Scientist: How does a nanobody grip a hydrophobic patch ringed by charged side chains? That is the problem at this largely helical site on an archaeal putative nucleic acid-binding protein containing a PIN domain.

The target sequence is: MIVIDASAIAKYVLKEEHWEQVRDYLTAEPRSLDLALAEVSNAIWKHQVIYRKISSSEAKVLFKVLQKLGADVLILESFVGYLSGATEIAVKLGLDVVFIE

The starting nanobody is: EVQLQESGGGLVQAGGSLRLSCAASGRTDDIFSLGWFRQAPGKEREFVAEIRWDSGRTYYADSVKGRFTISRDNAKNTVYLQMNSLKPEDTAVYYCAAQTVDNPLYYYWGQGTQVTVSS

Backbone model:
């Protein structure tokens, strides 16, 4: 099982150093949280708006590439589902579940 | 489906220059990138250069920076690789490679063109 985080996905999308190794990981049915897509989207946005390294039209293309990776490549697990699963385990074991608001 | 046709390979002396061309056809409206990989005998295929189709932004392997230049002609769906200051270690089969937005991990490959640099 390969787990890939937002920073690795961003390296591939933005073609940063070691993007080739990330491509190899992406071919191996990688798992990630759906939250990672939001984090990579933020990285693309920063490159457009804050760092001004890419144009708005380039950012639009990269967002589409990210969407296709999320739909067709990554095996995404729900962040909300993780919270529900943790609550269910705690109930079965008689543990208190505390969420920070 | 994208089809790629390379041309311009050949034999050249060290220090010389060569220009490769790659013409894309078929479903070209969705091209994300066009570029070049190379494979020397007994070695893995390695990245050489790429141009992002929409922006024209270029990327190069460290081994070719300053010597190779990738450029495009959008009207002809063609990219060029200008190779200057060629070295014997540049000897390889050069493959044109394309990616599309709809399938961003998949590379469409040309058939390859041989570049041989003699010392």

Colleague: The structures and binding outcomes here are all computed, not measured. Numbering runs sequentially along each chain, with no antibody scheme. Initially, the binder's CDR1 and CDR3 loops cover the patch around target Val65, while CDR2 faces target Lys15 and Glu58.

Scientist: How does binding shift, if at all, with the binder mutations Phe32Val, Arg52Gln and Tyr59Phe?

Colleague: It is predicted to shift downward, so we keep the starting design. In CDR1, the smaller Val32 still touches target Val61 and Val65 but loses Leu62. In CDR2, Gln52 only grazes target Lys15, while Phe59 rests against it as tyrosine does. Reduced packing may be the cost, though no single mutation can be blamed.

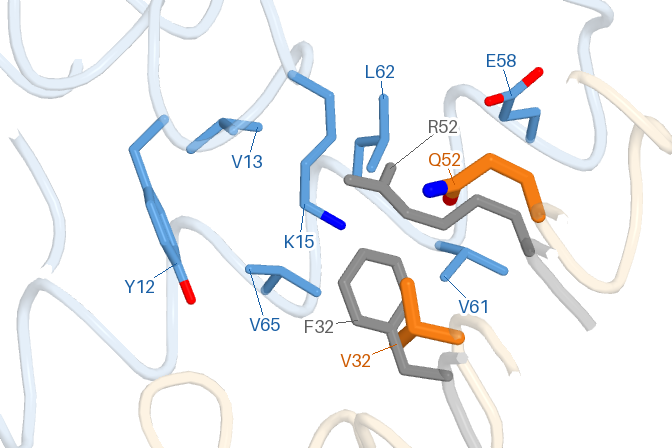
Phe32Val and Arg52Gln near target Lys15, Val61, Leu62 and Val65, with old side chains gray, new ones orange and target residues blue. The close-ups each come from a single predicted structure, whose polar contacts are dashed; some don't hold up in repeat predictions, and the text doesn't count them.

Scientist: Can the variant with Arg52Asp, Asp54Trp and Leu105Thr out-bind the starting design?

Colleague: No, it is predicted to fall far short. Beforehand, binder Arg52 touches target Lys15, Asp54 touches target Val61, and Leu105 in CDR3 lies against target Tyr12, Leu26 and Val73. The variant cannot be placed reliably, so there are no new contacts to explain the loss.

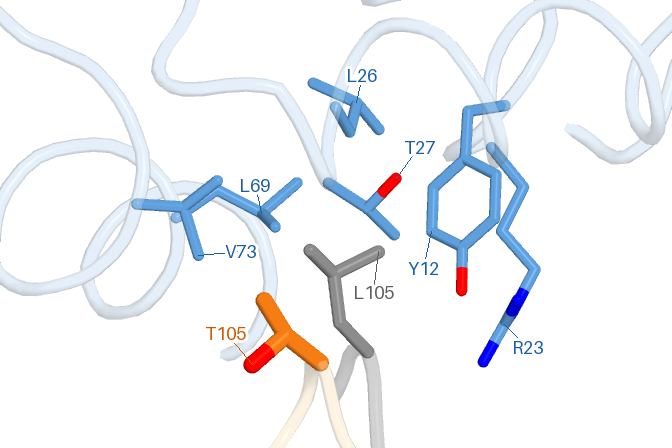
Leu105Thr, overlaid on the earlier design's pose, near target Tyr12, Leu26 and Val73.

Scientist: Tell me how Arg57Phe with Tyr107Ala alters the interaction.

Colleague: The predicted interaction is greatly diminished. Binder Arg57 in CDR2 forms a salt bridge with target Glu58 and a hydrogen bond to the target's Lys53 backbone, while Tyr107 in CDR3 leans on target Arg23. Losing charge at one position and bulk at the other could both matter, but the variant's pose is uncertain.

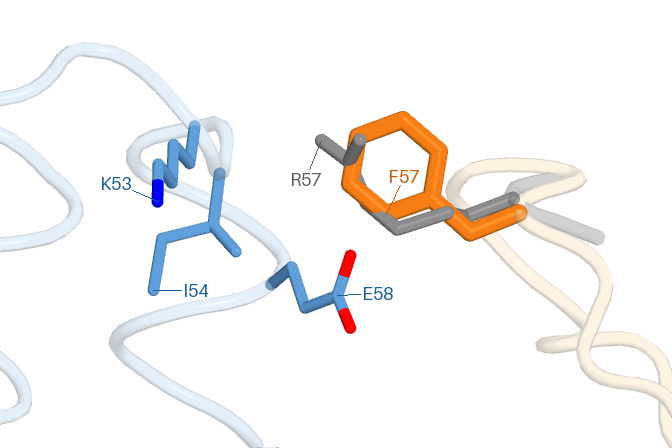
Arg57Phe beside target Lys53, Ile54 and Glu58.

Scientist: Which direction does affinity move with Asp54Glu?

Colleague: Upward, in the prediction, making this the best design so far. The CDR2 side chain keeps its charge and its contact with target Val61, and now also touches and hydrogen-bonds to target Ser57. The extra methylene probably supplies the reach. Elsewhere, binder Arg57 settles against target Glu58, and binder Leu105 loses a backbone hydrogen bond to target Arg23.

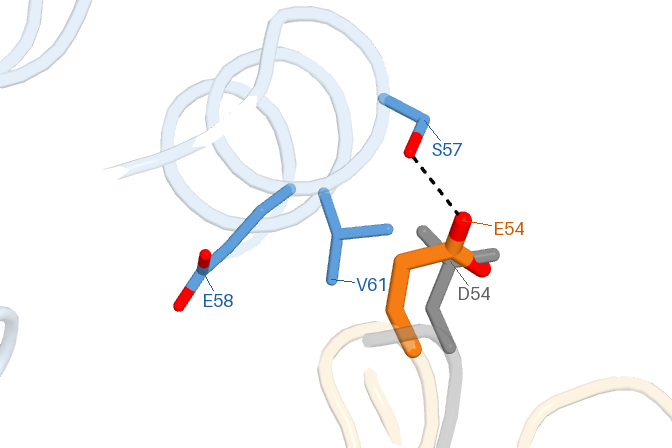
Asp54Glu beside target Ser57, Glu58 and Val61.

Scientist: Is a variant adding Phe32Trp and Leu105Ala a stronger or weaker binder than that?

Colleague: Stronger, as modelled, and both mutations carry forward. Trp32 keeps target Leu62 and Val65 and trades Val61 for Tyr12. Ala105 gives up target Tyr12 and Leu69 but retains Leu26 and Val73. The larger ring may take over packing that the leucine gives up, although the two contributions cannot be separated.

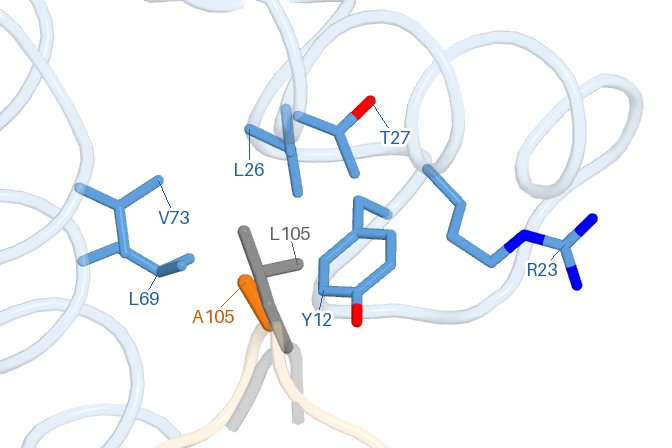
Leu105Ala near target Tyr12, Leu26, Leu69 and Val73.

Scientist: Could you tell me whether binding shifts with Arg52Met?

Colleague: Predicted binding hardly shifts, so arginine stays. Arg52 hydrogen-bonds to the backbone of target Val13 but puts a positive charge near target Lys15. Methionine keeps the contact with that lysine while shedding both the bond and the repulsion, which may roughly cancel.

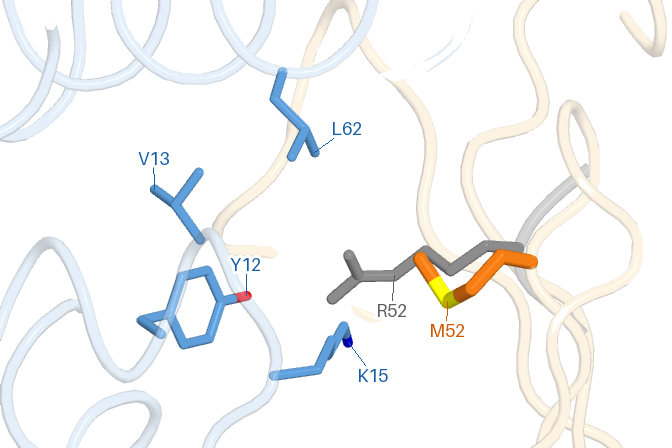
Arg52Met near target Val13 and Lys15.

Scientist: Can the Ser55Asn variant out-bind the best design so far?

Colleague: No, its computed binding falls short. Ser55 in CDR2 both nestles against target Glu58 and hydrogen-bonds to it, whereas asparagine keeps only the bond. The larger amide may fit less comfortably there.

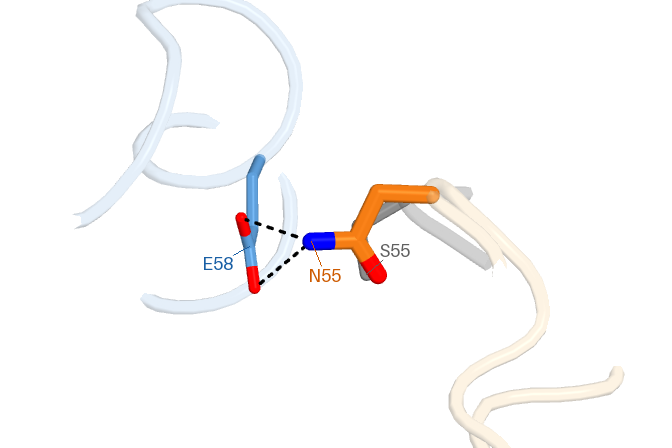
Ser55Asn beside target Glu58.

Scientist: Describe what Trp32Tyr does to the interaction.

Colleague: The modelled interaction is sharply diminished. Tyrosine retains target Leu62 and Val65 but touches Val61 in place of Tyr12, just as the original phenylalanine does. That suggests an aromatic ring alone is not enough, and that this design relies on the broader indole reaching target Tyr12.

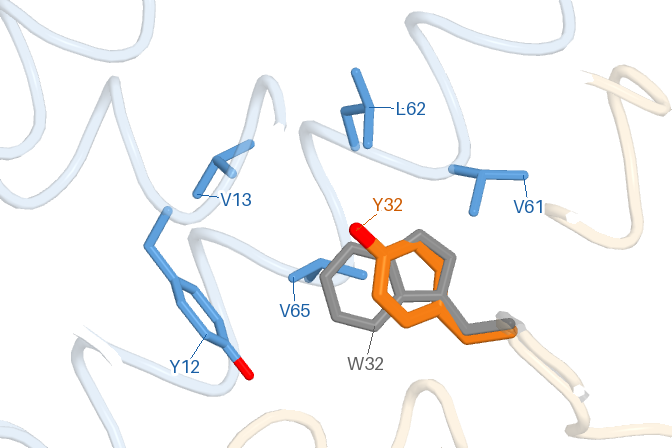
Trp32Tyr among target Tyr12, Val61, Leu62 and Val65.

Scientist: Which way does affinity go with Trp32Gly, Arg57Gln and Ala105Val?

Colleague: Far downward, by prediction. Glycine removes the ring that covers the hydrophobic patch, glutamine cannot form the salt bridge with target Glu58, and valine adds branching where alanine meets target Leu26 and Val73. No dependable pose emerges, so these remain possible causes only.

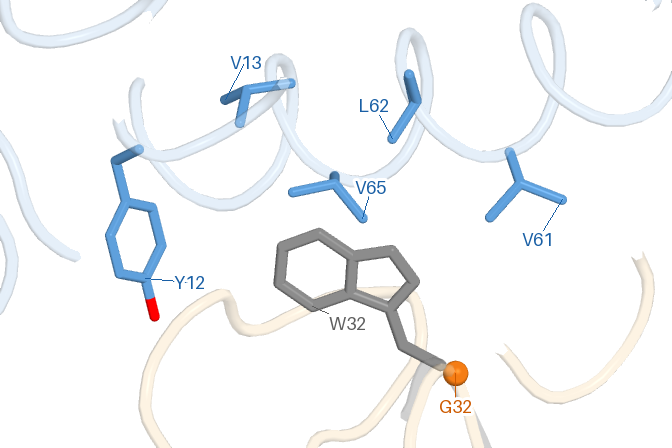
Trp32Gly, overlaid on the earlier design's pose, near target Tyr12, Leu62 and Val65.

Scientist: Is the variant with Arg57Tyr and Ala105Pro stronger or weaker than the best design so far?

Colleague: Neither; it is predicted to be about on par and is not kept. Tyr57 exchanges arginine's salt bridge and hydrogen bond for packing against target Ile54 and Glu58 and a bond to the backbone of target Ser55. Binder Arg52 now pairs with target Glu58, perhaps compensating. Pro105 adds contact with target Tyr12 and a backbone bond to target Arg23, but some packing against target Lys15 and the bond to target Ser57 disappear.

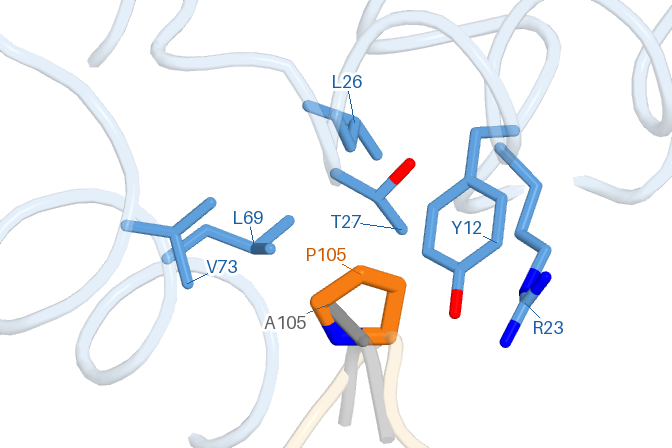
Ala105Pro near target Tyr12, Arg23, Leu26 and Val73.

Scientist: How does binding shift, if at all, with Arg52Gln and Pro104Phe?

Colleague: It is expected to shift steeply downward. Pro104 in CDR3 sits against target Val65, Lys68 and Leu69, with its backbone hydrogen-bonded to target Tyr12. Phenylalanine might crowd that spot or reshape the loop. However, the change beside target Lys15 could also contribute, and there is no trustworthy pose to consult.

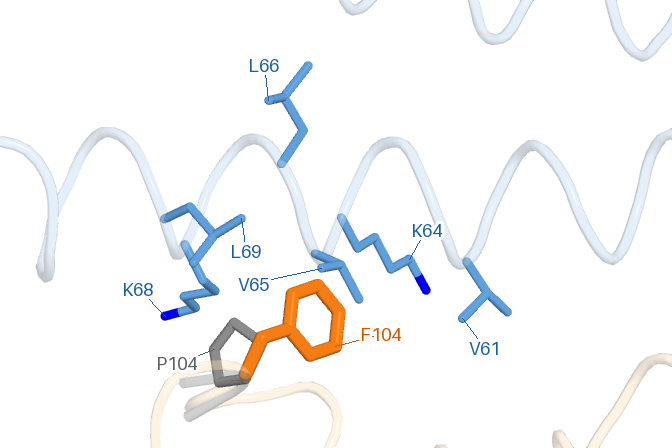
Pro104Phe, overlaid on the earlier design's pose, near target Val65, Lys68 and Leu69.

Scientist: Can a variant with Arg52Met, Ser55Asp and Tyr59Asp out-bind the best design so far?

Colleague: No, it ties in the prediction and is set aside. Met52 removes the like charge near target Lys15, but Asp55 introduces one near target Glu58, and Asp59 only brushes target Lys15 and Trp19. Binder Arg57 also loses its bond to target Lys53. New packing by binder Trp32 against target Val13 and Lys15 may help offset these costs.

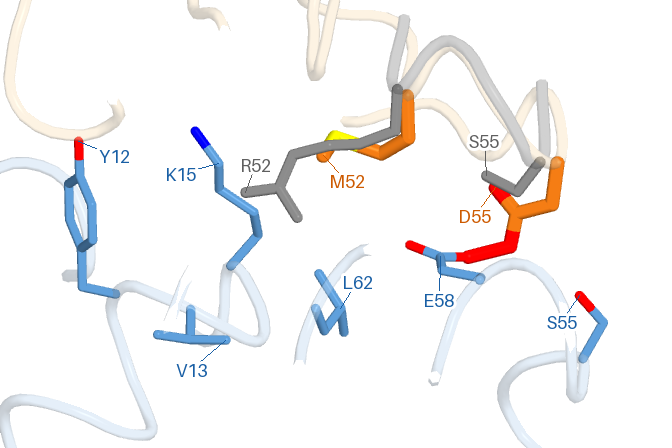
Arg52Met and Ser55Asp near target Val13, Lys15 and Glu58.

Scientist: Tell me how Pro104Glu alters the interaction.

Colleague: The computed interaction is severely diminished, and here the proline is the only residue changed. No reliable pose shows why. Although target Lys68 offers a possible charge partner, a flexible acid probably suits target Val65 and Leu69 poorly and braces the loop less well.

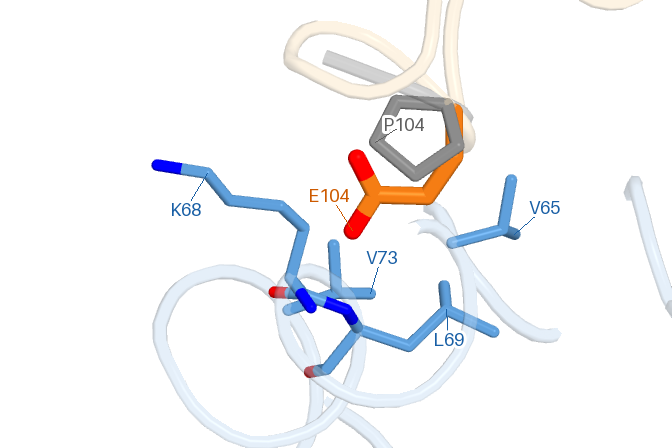
Pro104Glu near target Val65, Lys68, Leu69 and Val73.

Scientist: In which direction does Glu50Asp move affinity?

Colleague: A long way downward, as modelled. Glu50 in the binder's framework both lies against target Lys15 and forms a salt bridge with it. Aspartate keeps the bridge but rests on target Trp19 instead, while CDR2 loses packing against target Val61 and Glu58. The shorter acid may preserve the pairing only by shifting the binder.

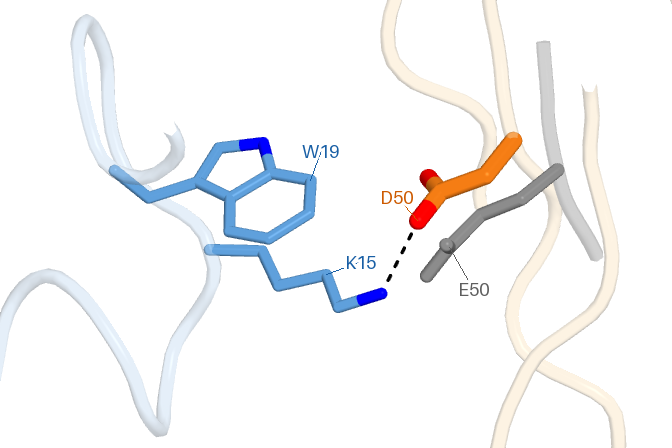
Glu50Asp beside target Lys15 and Trp19.

Scientist: Is the Glu50Ala variant a stronger or weaker binder than the best design so far?

Colleague: Much weaker, by prediction. Alanine makes no lasting target contact, so the bridge to target Lys15 goes, as does one between binder Asp102 and target Lys68. Taken with the aspartate variant, this suggests that the position needs both glutamate's charge and its length.

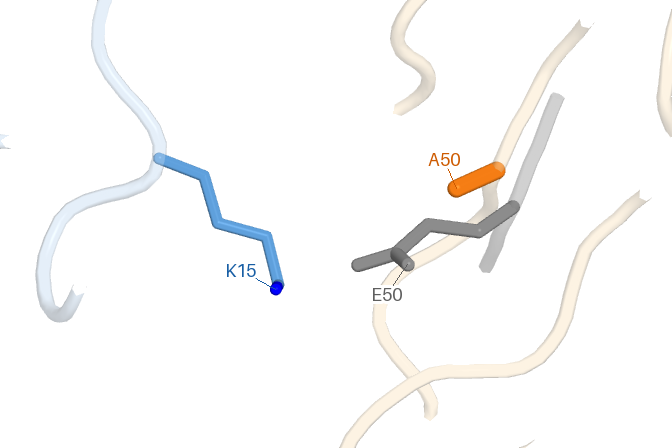
Glu50Ala beside target Lys15.

Scientist: Could you tell me how binding shifts with Arg52Met, Ser55Gly and Tyr107Phe?

Colleague: Predicted binding shifts upward, and all three join the best design so far. Met52 stays against target Lys15 without a like charge, Gly55 nearly lets go of target Glu58, and Phe107 keeps target Arg23 while adding Trp19. Binder Trp32 gains target Val13 and Lys15, and framework Phe37 gains target Glu20. Since Arg52Met alone ties, the gain probably involves the other mutations or the combination.

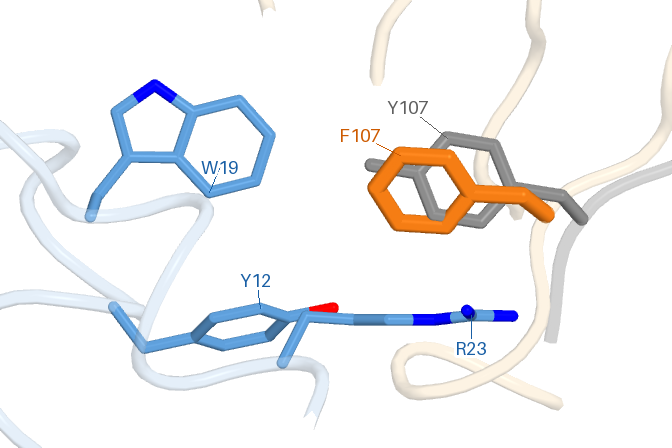
Tyr107Phe near target Tyr12, Trp19 and Arg23.

Scientist: Can a variant adding Asp102Met and Pro104Asp out-bind that design?

Colleague: No, it is predicted to fall far short, with no credible pose. Binder Asp102 only skims target Lys68 and Asp72 beforehand, whereas Pro104 is seated against target Val65, Lys68 and Leu69. The result echoes Pro104Glu, which makes losing the proline a likely cause without clearing Met102.

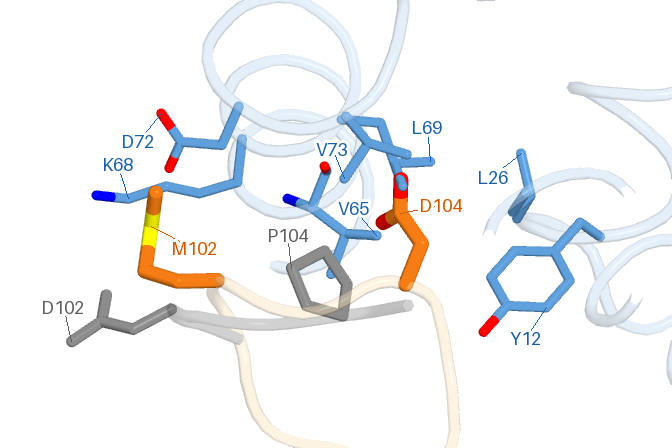
Pro104Asp and Asp102Met, overlaid on the earlier design's pose, near target Val65, Lys68, Leu69 and Asp72.

Scientist: Which design comes out best overall?

Colleague: The one carrying Phe32Trp, Arg52Met, Asp54Glu, Ser55Gly, Leu105Ala and Tyr107Phe. It is predicted to bind far better than the starting nanobody, and its interface is modelled with confidence.

Its sequence is: EVQLQESGGGLVQAGGSLRLSCAASGRTDDIWSLGWFRQAPGKEREFVAEIMWEGGRTYYADSVKGRFTISRDNAKNTVYLQMNSLKPEDTAVYYCAAQTVDNPAYFYWGQGTQVTVSS

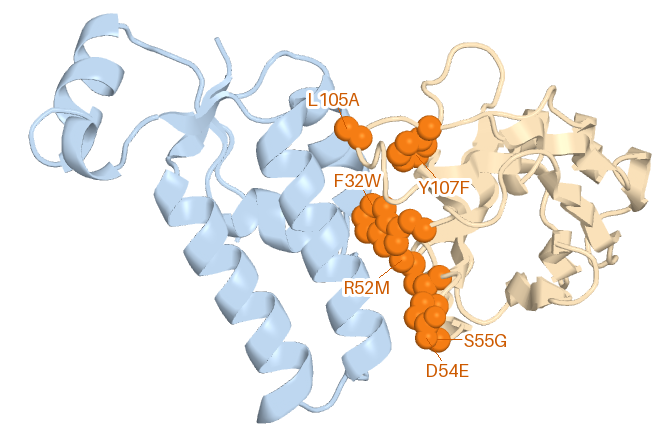
The whole final complex, with the target pale blue, the binder pale orange and side chains that differ from the start as orange spheres.

Scientist: What does this target want from a binder?

Colleague: The predictions favor a broad tryptophan at binder position 32 and a compact, rigid proline at 104, together covering the patch around target Tyr12 and Val65. Around them, they favor long acids: Glu50 to pair with target Lys15, and Glu54 to reach target Ser57. Binder Arg57 supplies a charge partner for target Glu58, although tyrosine is tolerated there alongside Pro105. Alanine at 105, methionine at 52, glycine at 55 and phenylalanine at 107 are favored only as parts of combinations.

The predictions argue against shrinking the ring at binder position 32, shortening or removing the acid at 50, putting asparagine at 55, and replacing Pro104 with an acid or, less certainly, a bulky aromatic. At this site, they favor complementary charge when the side chain also has the length and shape to fit.